# Fitting a nanobody to cytidine deaminase

The surface this nanobody covers on bacterial cytidine deaminase comprises the N-terminal tail, the helix after it, a β-strand and part of a second helix. All structures and binding outcomes here are predicted from models of the complex, not measured.

Target sequence: MLINDKVLLQMANDARKNAYCPYSKFPVGAALLCSDGAVFTGVNVENAVNGLSICAERTAIFKAISEGHHDFVKLAVSCASDACRPCGACRQVIFEHAPEIEILMGNPDGSFVRTTIRDLLPEAFERPG

Starting nanobody: QVQLQESGGGLVQAGGSLRLSCAASGTLYSLNVMGWYRQAPGKEREFVAAIYSDGSTNYADSVKGRFTISRDNAKNTVYLQMNSLKPEDTAVYYCAVLNYSPRRGYSDLYWGQGTQVTVSS

Predicted structure:
């Protein structure tokens, strides 16, 4: 495939410039690689009411789904923190749509820690039945 | 929005060389990936090589050591130098560009029309 892990993380990092984060001042970017090679990026979009804020990972996933993409193979997350981690709500959303997805948690120097959503959210909630 | 034009294909004897070119026109953003795929008759299109905007490269195992990808960022042109050609390299070669739009928040994948490479025994 044309996209490798370094480029995917770089796309996540470049997307951060578009974050709407007036309350936290902490821009986060995400890049979602689909099985057909398409990439969707997302950024955190904050709200004065914290419960209405949307993380970068969710904006990327929801954008991809709304454009008809459902097979996600890799998600890169970039922010100013080492091993930029999805929050718990984002882990649940990631698990819902891509339970086998690989996650690249970016470091500020452009390196990353590789993991899976199953490692980040063990015993994830699933509806009975 | 991006148009791709391949050139440099043709007929060559086994062990010979060809150089493919692909010029991209239209708007290319600073973060893009240029590369090559190929498709032999009755087979699926397969990845050959990619070059990133920082100059780093990636090759399919079947072409490592024989093919070299390069790019001219000023001309938005990607090249594929194909050495030690084999009959198995016979295929239509397609230029591909992944163009990431920071404003739109997604990437578009563009394809050229293809150029025929035929390697005879």
């Amino acid at each position: 495939m044309l996209i490798n892990d370094k480029v995917l993380l770089q796309m996540a990092n470049d997307a951060r410039k578009n974050a709407y984060c007036p309350y936290s001042k902490f821009p986060v970017g995400a890049a979602l690689l689909c099985s057909d090679g398409a990439v969707f990026t997302g950024v955190n979009v904050e709200n004065a009411v914290n419960g209405l804020s949307i993380c970068a990972e969710r904006t990327a996933i929801f954008k991809a789904i709304s454009e008809g993409h459902h097979d996600f193979v890799k998600l890169a997350v970039s922010c100013a923190s080492d091993a930029c981690r999805p929050c718990g709500a984002c882990r649940q959303v990631i698990f819902e749509h891509a339970p086998e997805i690989e996650i690249l948690m970016g470091n500020p120097d452009g390196s990353f820690v590789r993991t899976t959503i199953r490692d980040l959210l063990p015993e994830a909630f699933e509806r009975p039945g | 929005q991006v148009q791709l034009q391949e050139s440099g294909g043709g007929l060559v004897q086994a062990g010979g060389s060809l150089r493919l070119s692909c010029a991209a026109s239209g708007t290319l953003y600073s973060l893009n990936v240029m590369g090559w795929y190929r498709q032999a008759p009755g087979k699926e299109r397969e990845f050959v090589a990619a070059i990133y905007s920082d100059g780093s490269t990636n090759y399919a195992d079947s072409v490592k050591g024989r093919f070299t990808i390069s790019r001219d960022n000023a001309k938005n042109t990607v090249y594929l130098q194909m050495n030690s050609l084999k009959p198995e390299d016979t295929a239509v070669y397609y230029c591909a560009v992944l163009n990431y739009s920071p404003r739109r928040g997604y990437s578009d994948l563009y394809w050229g029309q293809g150029t025929q490479v035929t390697v005879s025994s």

Numbering is sequential along each chain, without an antibody scheme. All mutations are in the binder, and each mutant is compared with the reference, the best design so far.

## 1. Gly105→Phe

Problem: Gly105 in CDR3 hydrogen-bonds through its backbone to target Thr41 and Lys63. How does Gly105→Phe fare?

Solution: It ranks lower, and the starting design remains the reference. No reliable pose emerges, suggesting that this version of the binder does not readily accommodate the ring.

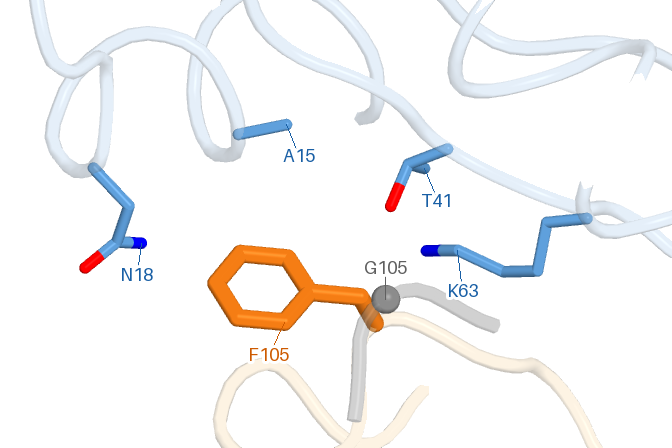
Gly105→Phe, with the old residue gray, the new one orange, and target Asn18, Thr41 and Lys63 blue. Here and below, any dashes link polar atoms that lie close in one sampled model; the description keeps to bonds found in a majority of the models.

## 2. Tyr52→Glu and Tyr106→Lys

Problem: Tyr52 in CDR2 touches target Asn4 and Val7 and hydrogen-bonds to the target Leu2 backbone, while Tyr106 in CDR3 rests on target Phe40. What do Tyr52→Glu and Tyr106→Lys do together?

Solution: The mutant ranks higher and becomes the reference. Glu52 still touches target Val7, and Lys106 keeps target Phe40 while adding a salt bridge to target Glu67. Binder Leu31 and Ser107 gain contacts, but binder Asp54 loses its bridge to target Lys6. The new charge pair may help, though neither mutation is isolated.

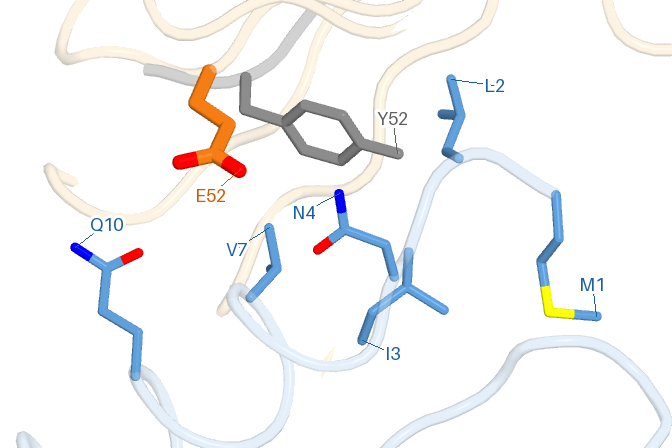
Tyr52→Glu beside target Leu2, Asn4 and Val7.

## 3. Gly105→Phe

Problem: In the new reference, Gly105 still hydrogen-bonds to target Thr41. What does Gly105→Phe do here?

Solution: It again ranks worse and is dropped. The complex is too uncertain for contacts to explain why.

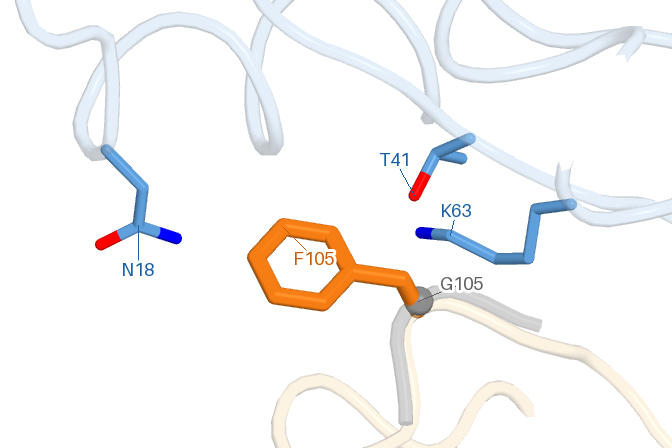
Gly105→Phe near target Asn18, Thr41 and Lys63.

## 4. Leu31→Lys and Ala96→Leu

Problem: Leu31 in CDR1 lies against target Met11 and Asp14, and Ala96 in CDR3 against target Leu2. What follows from Leu31→Lys with Ala96→Leu?

Solution: The pair ranks far lower, cannot be placed reliably and is discarded. A charge beside methionine or crowding near the target's tail could be responsible.

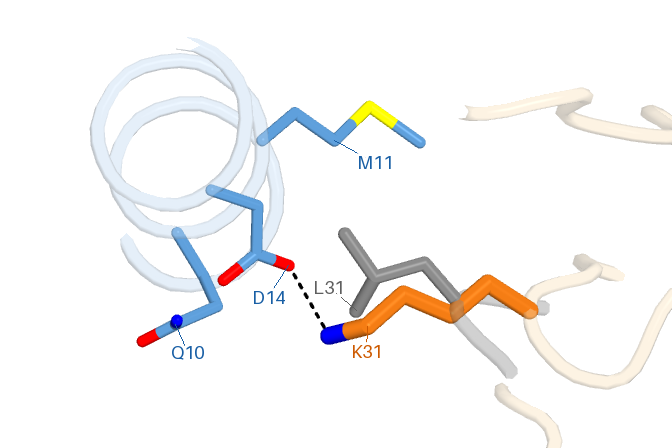
Leu31→Lys beside target Gln10, Met11 and Asp14.

## 5. Val33→Thr, Val97→Leu and Gly105→Tyr

Problem: Val33 in CDR1 contacts target Leu2 and Val7. In CDR3, Val97 grazes target Leu2 and Gly105 bonds to target Thr41. How do Val33→Thr, Val97→Leu and Gly105→Tyr compare?

Solution: They rank far worse, with no dependable pose, so the reference stays. A hydroxyl in a hydrophobic contact or extra bulk in CDR3 might cause this, but the effects cannot be separated.

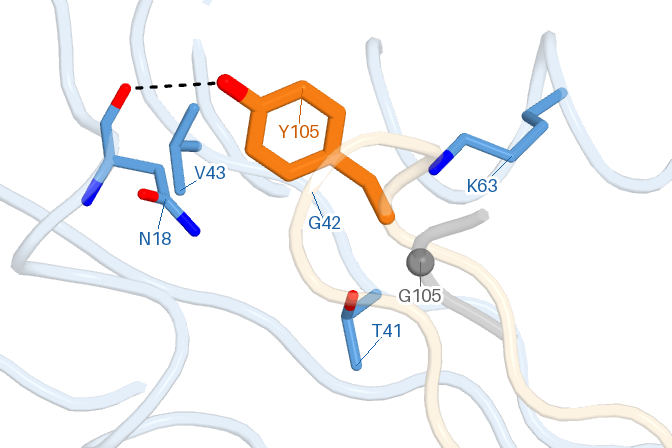
Gly105→Tyr near target Asn18, Thr41, Val43 and Lys63.

## 6. Leu31→Val

Problem: Leu31 touches Met11 and Asp14 on the target's first helix. What happens when Leu31→Val shortens it?

Solution: The rank is about the same, and leucine stays. Val31 keeps only target Met11, while binder Glu52 and Asp54 pick up target Lys6, perhaps offsetting the lost contact.

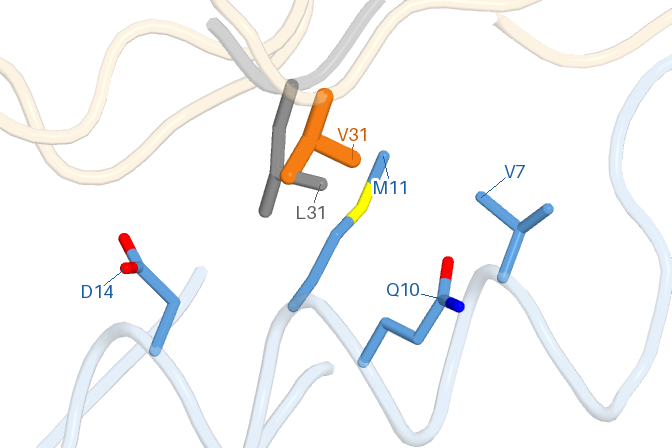
Leu31→Val facing target Val7, Gln10, Met11 and Asp14.

## 7. Leu31→Ile

Problem: Leu31→Ile keeps the size of the side chain on target Met11 and Asp14 but moves its branch point. Does that matter?

Solution: This mutant ranks far higher and is the new reference. Ile31 spans target Gln10, Met11 and Asp14, and binder Glu52 gains contact with target Lys6. Isoleucine branches near the backbone like valine but reaches farther, a combination that seems to suit this helix.

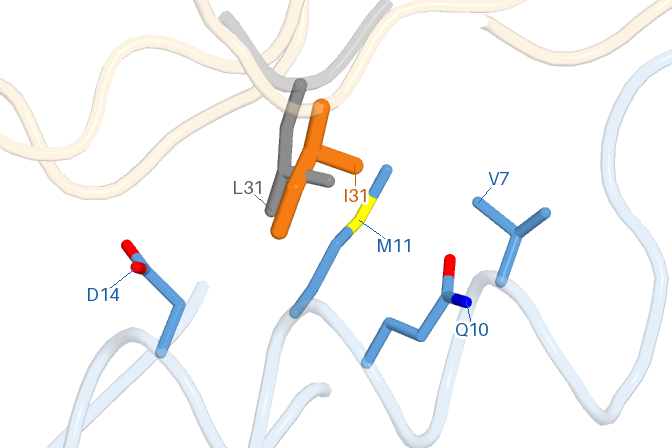
Leu31→Ile facing target Val7, Gln10, Met11 and Asp14.

## 8. Pro102→Ala

Problem: Pro102 in CDR3 only brushes target Asp14 and Asn18. What is the effect of removing its ring with Pro102→Ala?

Solution: The mutant ranks about level and is not kept. Alanine makes the same faint contacts, so proline's rigidity appears dispensable.

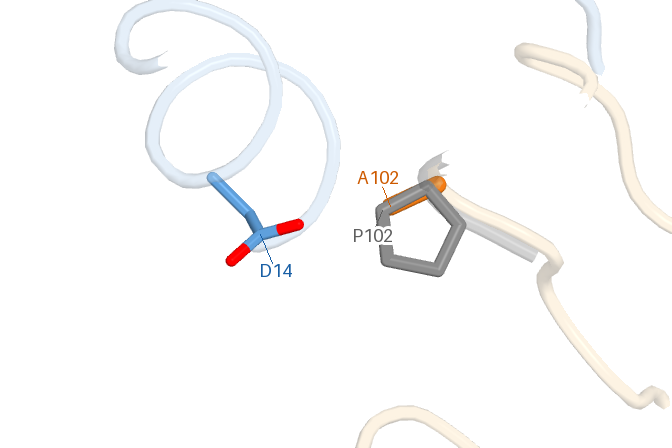
Pro102→Ala near target Asp14.

## 9. Tyr100→Gln and Arg104→Trp

Problem: In CDR3, Tyr100 lies against target Met11, Asp14 and Thr41, hydrogen-bonding to the last, while Arg104 skims target Lys63. Where do Tyr100→Gln and Arg104→Trp leave the design?

Solution: It ranks lower, and both are dropped. Gln100 only grazes target Met11, and Trp104 merely skims target Lys63. Binder Ile31 and Val33 lose helix contacts, although binder Leu109 gains target Gly37. Losing the tyrosine ring is a plausible but unisolated cause.

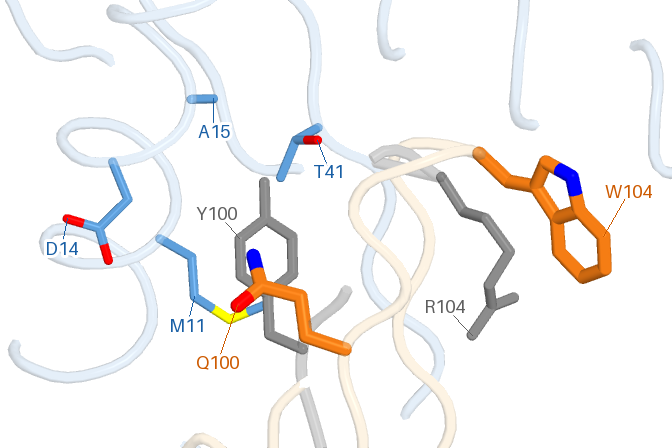
Tyr100→Gln and Arg104→Trp with target Met11, Asp14 and Thr41.

## 10. Lys106→Arg

Problem: Lys106 leans on target Phe40 and pairs with target Glu67. How does Lys106→Arg compare?

Solution: The two rank about equally, and lysine stays. Arginine preserves both interactions, suggesting that either long, positive side chain serves.

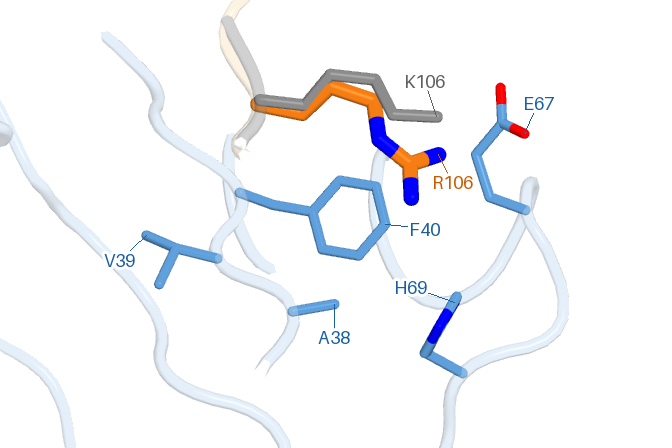
Lys106→Arg beside target Phe40, Glu67 and His69.

## 11. Ala50→Leu and Lys106→Phe

Problem: Ala50 in CDR2 touches target Leu2, and Lys106 engages target Phe40 and Glu67. What comes of the more hydrophobic pair Ala50→Leu and Lys106→Phe?

Solution: The mutant ranks far worse and is set aside, its placement unresolved. Phenylalanine cannot form the salt bridge and leucine may crowd the target's tail; either could account for the fall.

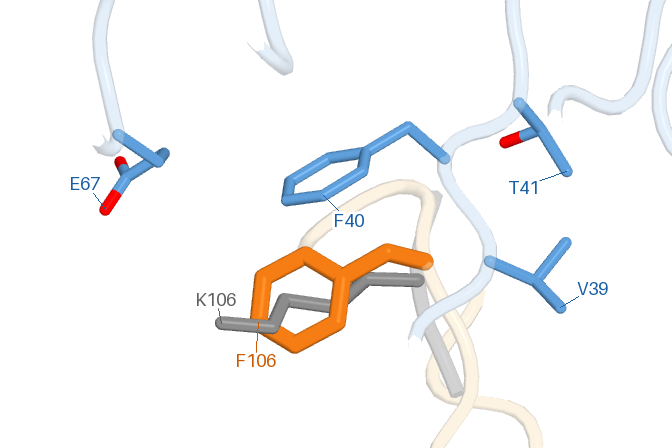
Lys106→Phe beside target Phe40 and Glu67.

## 12. Leu109→Ser

Problem: Leu109 in CDR3 makes glancing contact with target Leu2. Does Leu109→Ser shift the ranking?

Solution: It ranks about the same, leaving the reference unchanged. Ser109 has no consistent target contact, so this position seems peripheral.

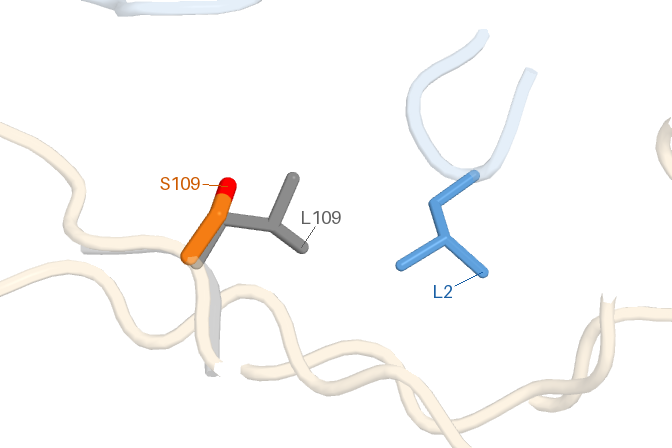
Leu109→Ser near target Leu2.

## 13. Leu98→Thr

Problem: Leu98 in CDR3 lightly touches target Leu2, Ile3 and Met11. What does the smaller, more polar side chain of Leu98→Thr bring?

Solution: The mutant ranks better and is carried forward. Thr98 settles against target Leu2 and Ile3, perhaps because its compact, branched shape fits closer to the tail.

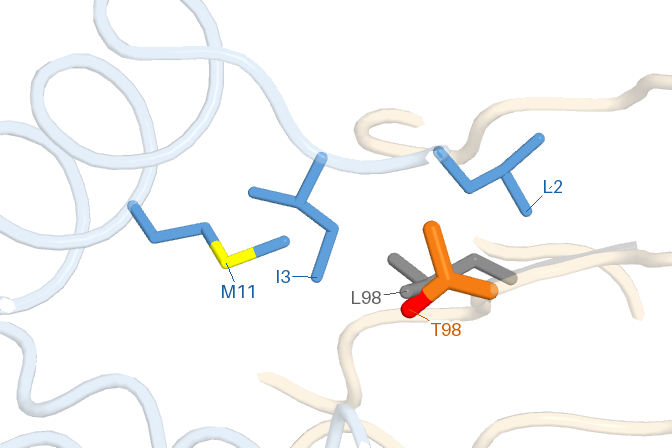
Leu98→Thr beside target Leu2, Ile3 and Met11.

## 14. Gly105→Phe

Problem: With binder Ile31 and Thr98 in place, the Gly105 backbone bonds to target Thr41 and Lys63. How does Gly105→Phe rank in this setting?

Solution: It roughly ties with the reference, which is retained. Phe105 now sits against target Asn18, Thr41, Val43 and Lys63, keeping the backbone bond to Thr41, and the binder's Arg104 backbone bonds to target Lys63. The intervening mutations apparently make the ring tolerable, though added contacts alone do not raise the rank.

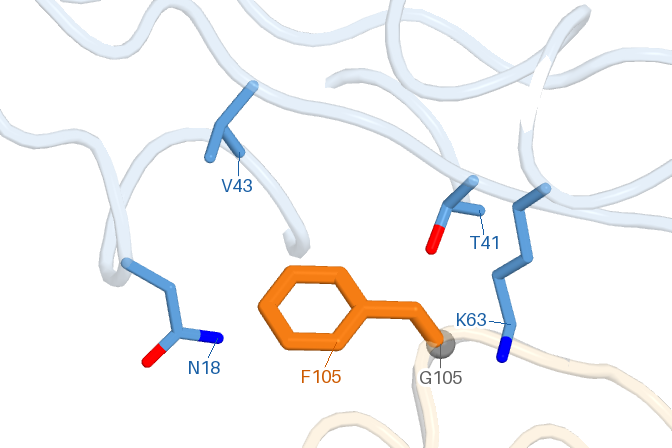
Gly105→Phe among target Asn18, Thr41, Val43 and Lys63.

## 15. Ala96→Leu

Problem: Ala96 is now just within reach of target Leu2. What does Ala96→Leu do alone?

Solution: It ranks far lower, yields no trustworthy pose and is rejected. There is probably too little room for leucine, which could also explain mutant 4.

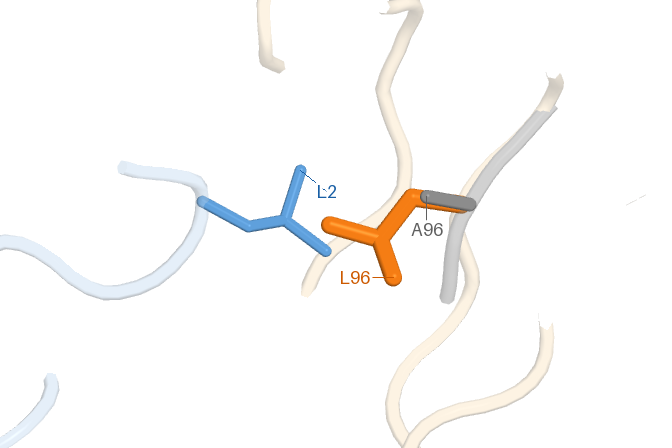
Ala96→Leu laid onto the earlier design's pose, near target Leu2.

## 16. Tyr29→His, Gly105→Phe and Ser107→Ala

Problem: Tyr29 in CDR1 has no stable target contact. In CDR3, Gly105 bonds to target Thr41 and Lys63, and Ser107 touches target Met11 and Val39. What results from combining Tyr29→His, Gly105→Phe and Ser107→Ala?

Solution: The trio ranks higher and becomes the reference. Phe105 repeats its contacts from mutant 14, Ala107 keeps serine's contacts and backbone bond to target Val39, and His29 remains unengaged. Binder Thr98 loses target Leu2. Since Phe105 alone is neutral, the gain seems to need at least one of the other mutations, but the contacts do not explain it.

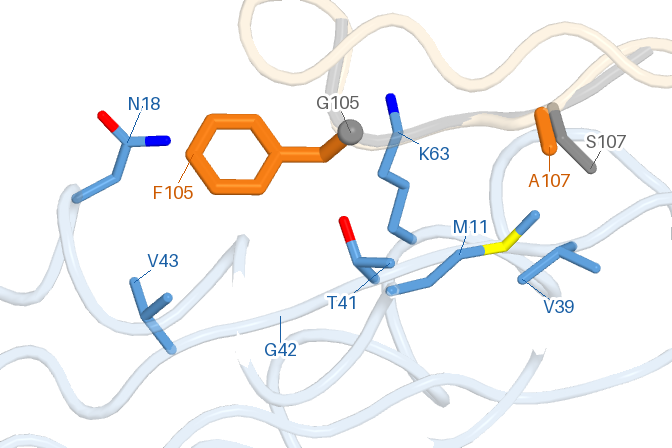
Gly105→Phe and Ser107→Ala with target Met11, Asn18, Val39, Thr41, Val43 and Lys63.

## 17. Lys106→Gly

Problem: Lys106 still contacts target Phe40 and Glu67. What happens when Lys106→Gly removes its side chain?

Solution: The mutant ranks far worse, with no convincing pose, and lysine stays. Glycine can supply neither the packing nor the salt bridge, and may also loosen the segment that pairs with the target strand.

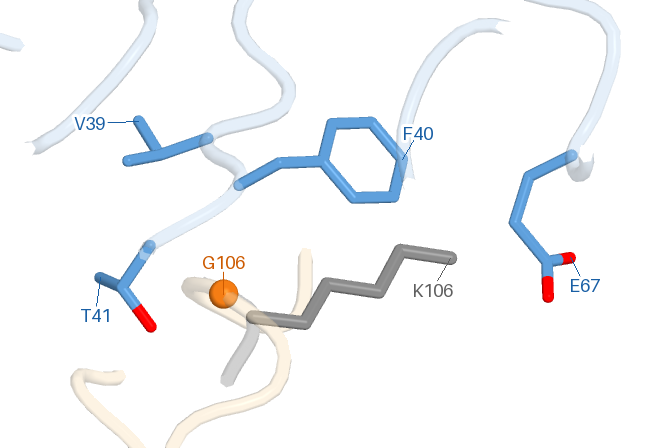
Lys106→Gly beside target Val39, Phe40, Thr41 and Glu67.

## What this target wants

The best design is mutant 16, which ranks far higher than the start and has a confidently predicted interface. It carries Tyr29→His, Leu31→Ile, Tyr52→Glu, Leu98→Thr, Gly105→Phe, Tyr106→Lys and Ser107→Ala.

Final sequence: QVQLQESGGGLVQAGGSLRLSCAASGTLHSINVMGWYRQAPGKEREFVAAIESDGSTNYADSVKGRFTISRDNAKNTVYLQMNSLKPEDTAVYYCAVTNYSPRRFKADLYWGQGTQVTVSS

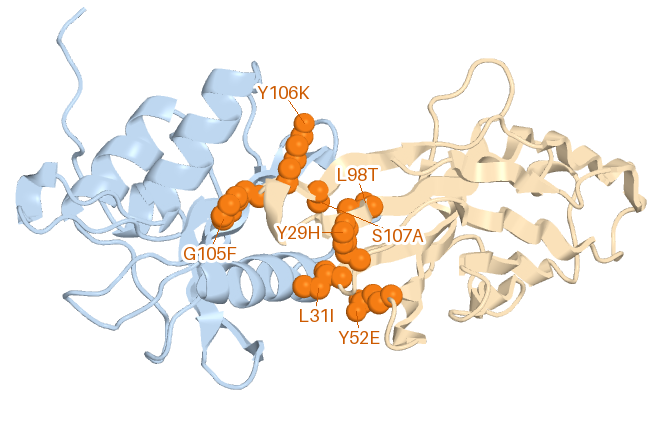
The final complex, with the target pale blue, the binder pale orange and side chains that differ from the start as orange spheres.

At the target's tail, the predictions favor hydrophobic binder residues Val33, Tyr37 and Phe47 around target Leu2, with a compact Thr98 against target Ile3. Along the first helix, they favor isoleucine at binder position 31 and retaining the aromatic Tyr100 over target Met11 and Asp14. The binder's acidic Glu52 and Asp54, together with Ser56, engage target Lys6.

Along the strand, the preferred models pair the backbone of binder positions 105 and 107 with target Thr41 and Val39. Between them, position 106 calls for a long, positive side chain reaching target Phe40 and Glu67.

The predictions argue against bulk at binder position 96, glycine at 106 and, less certainly, enlarging position 50 or replacing Tyr100. A ring at 105 is tolerated only in some backgrounds, so it needs judging alongside the rest of the binder.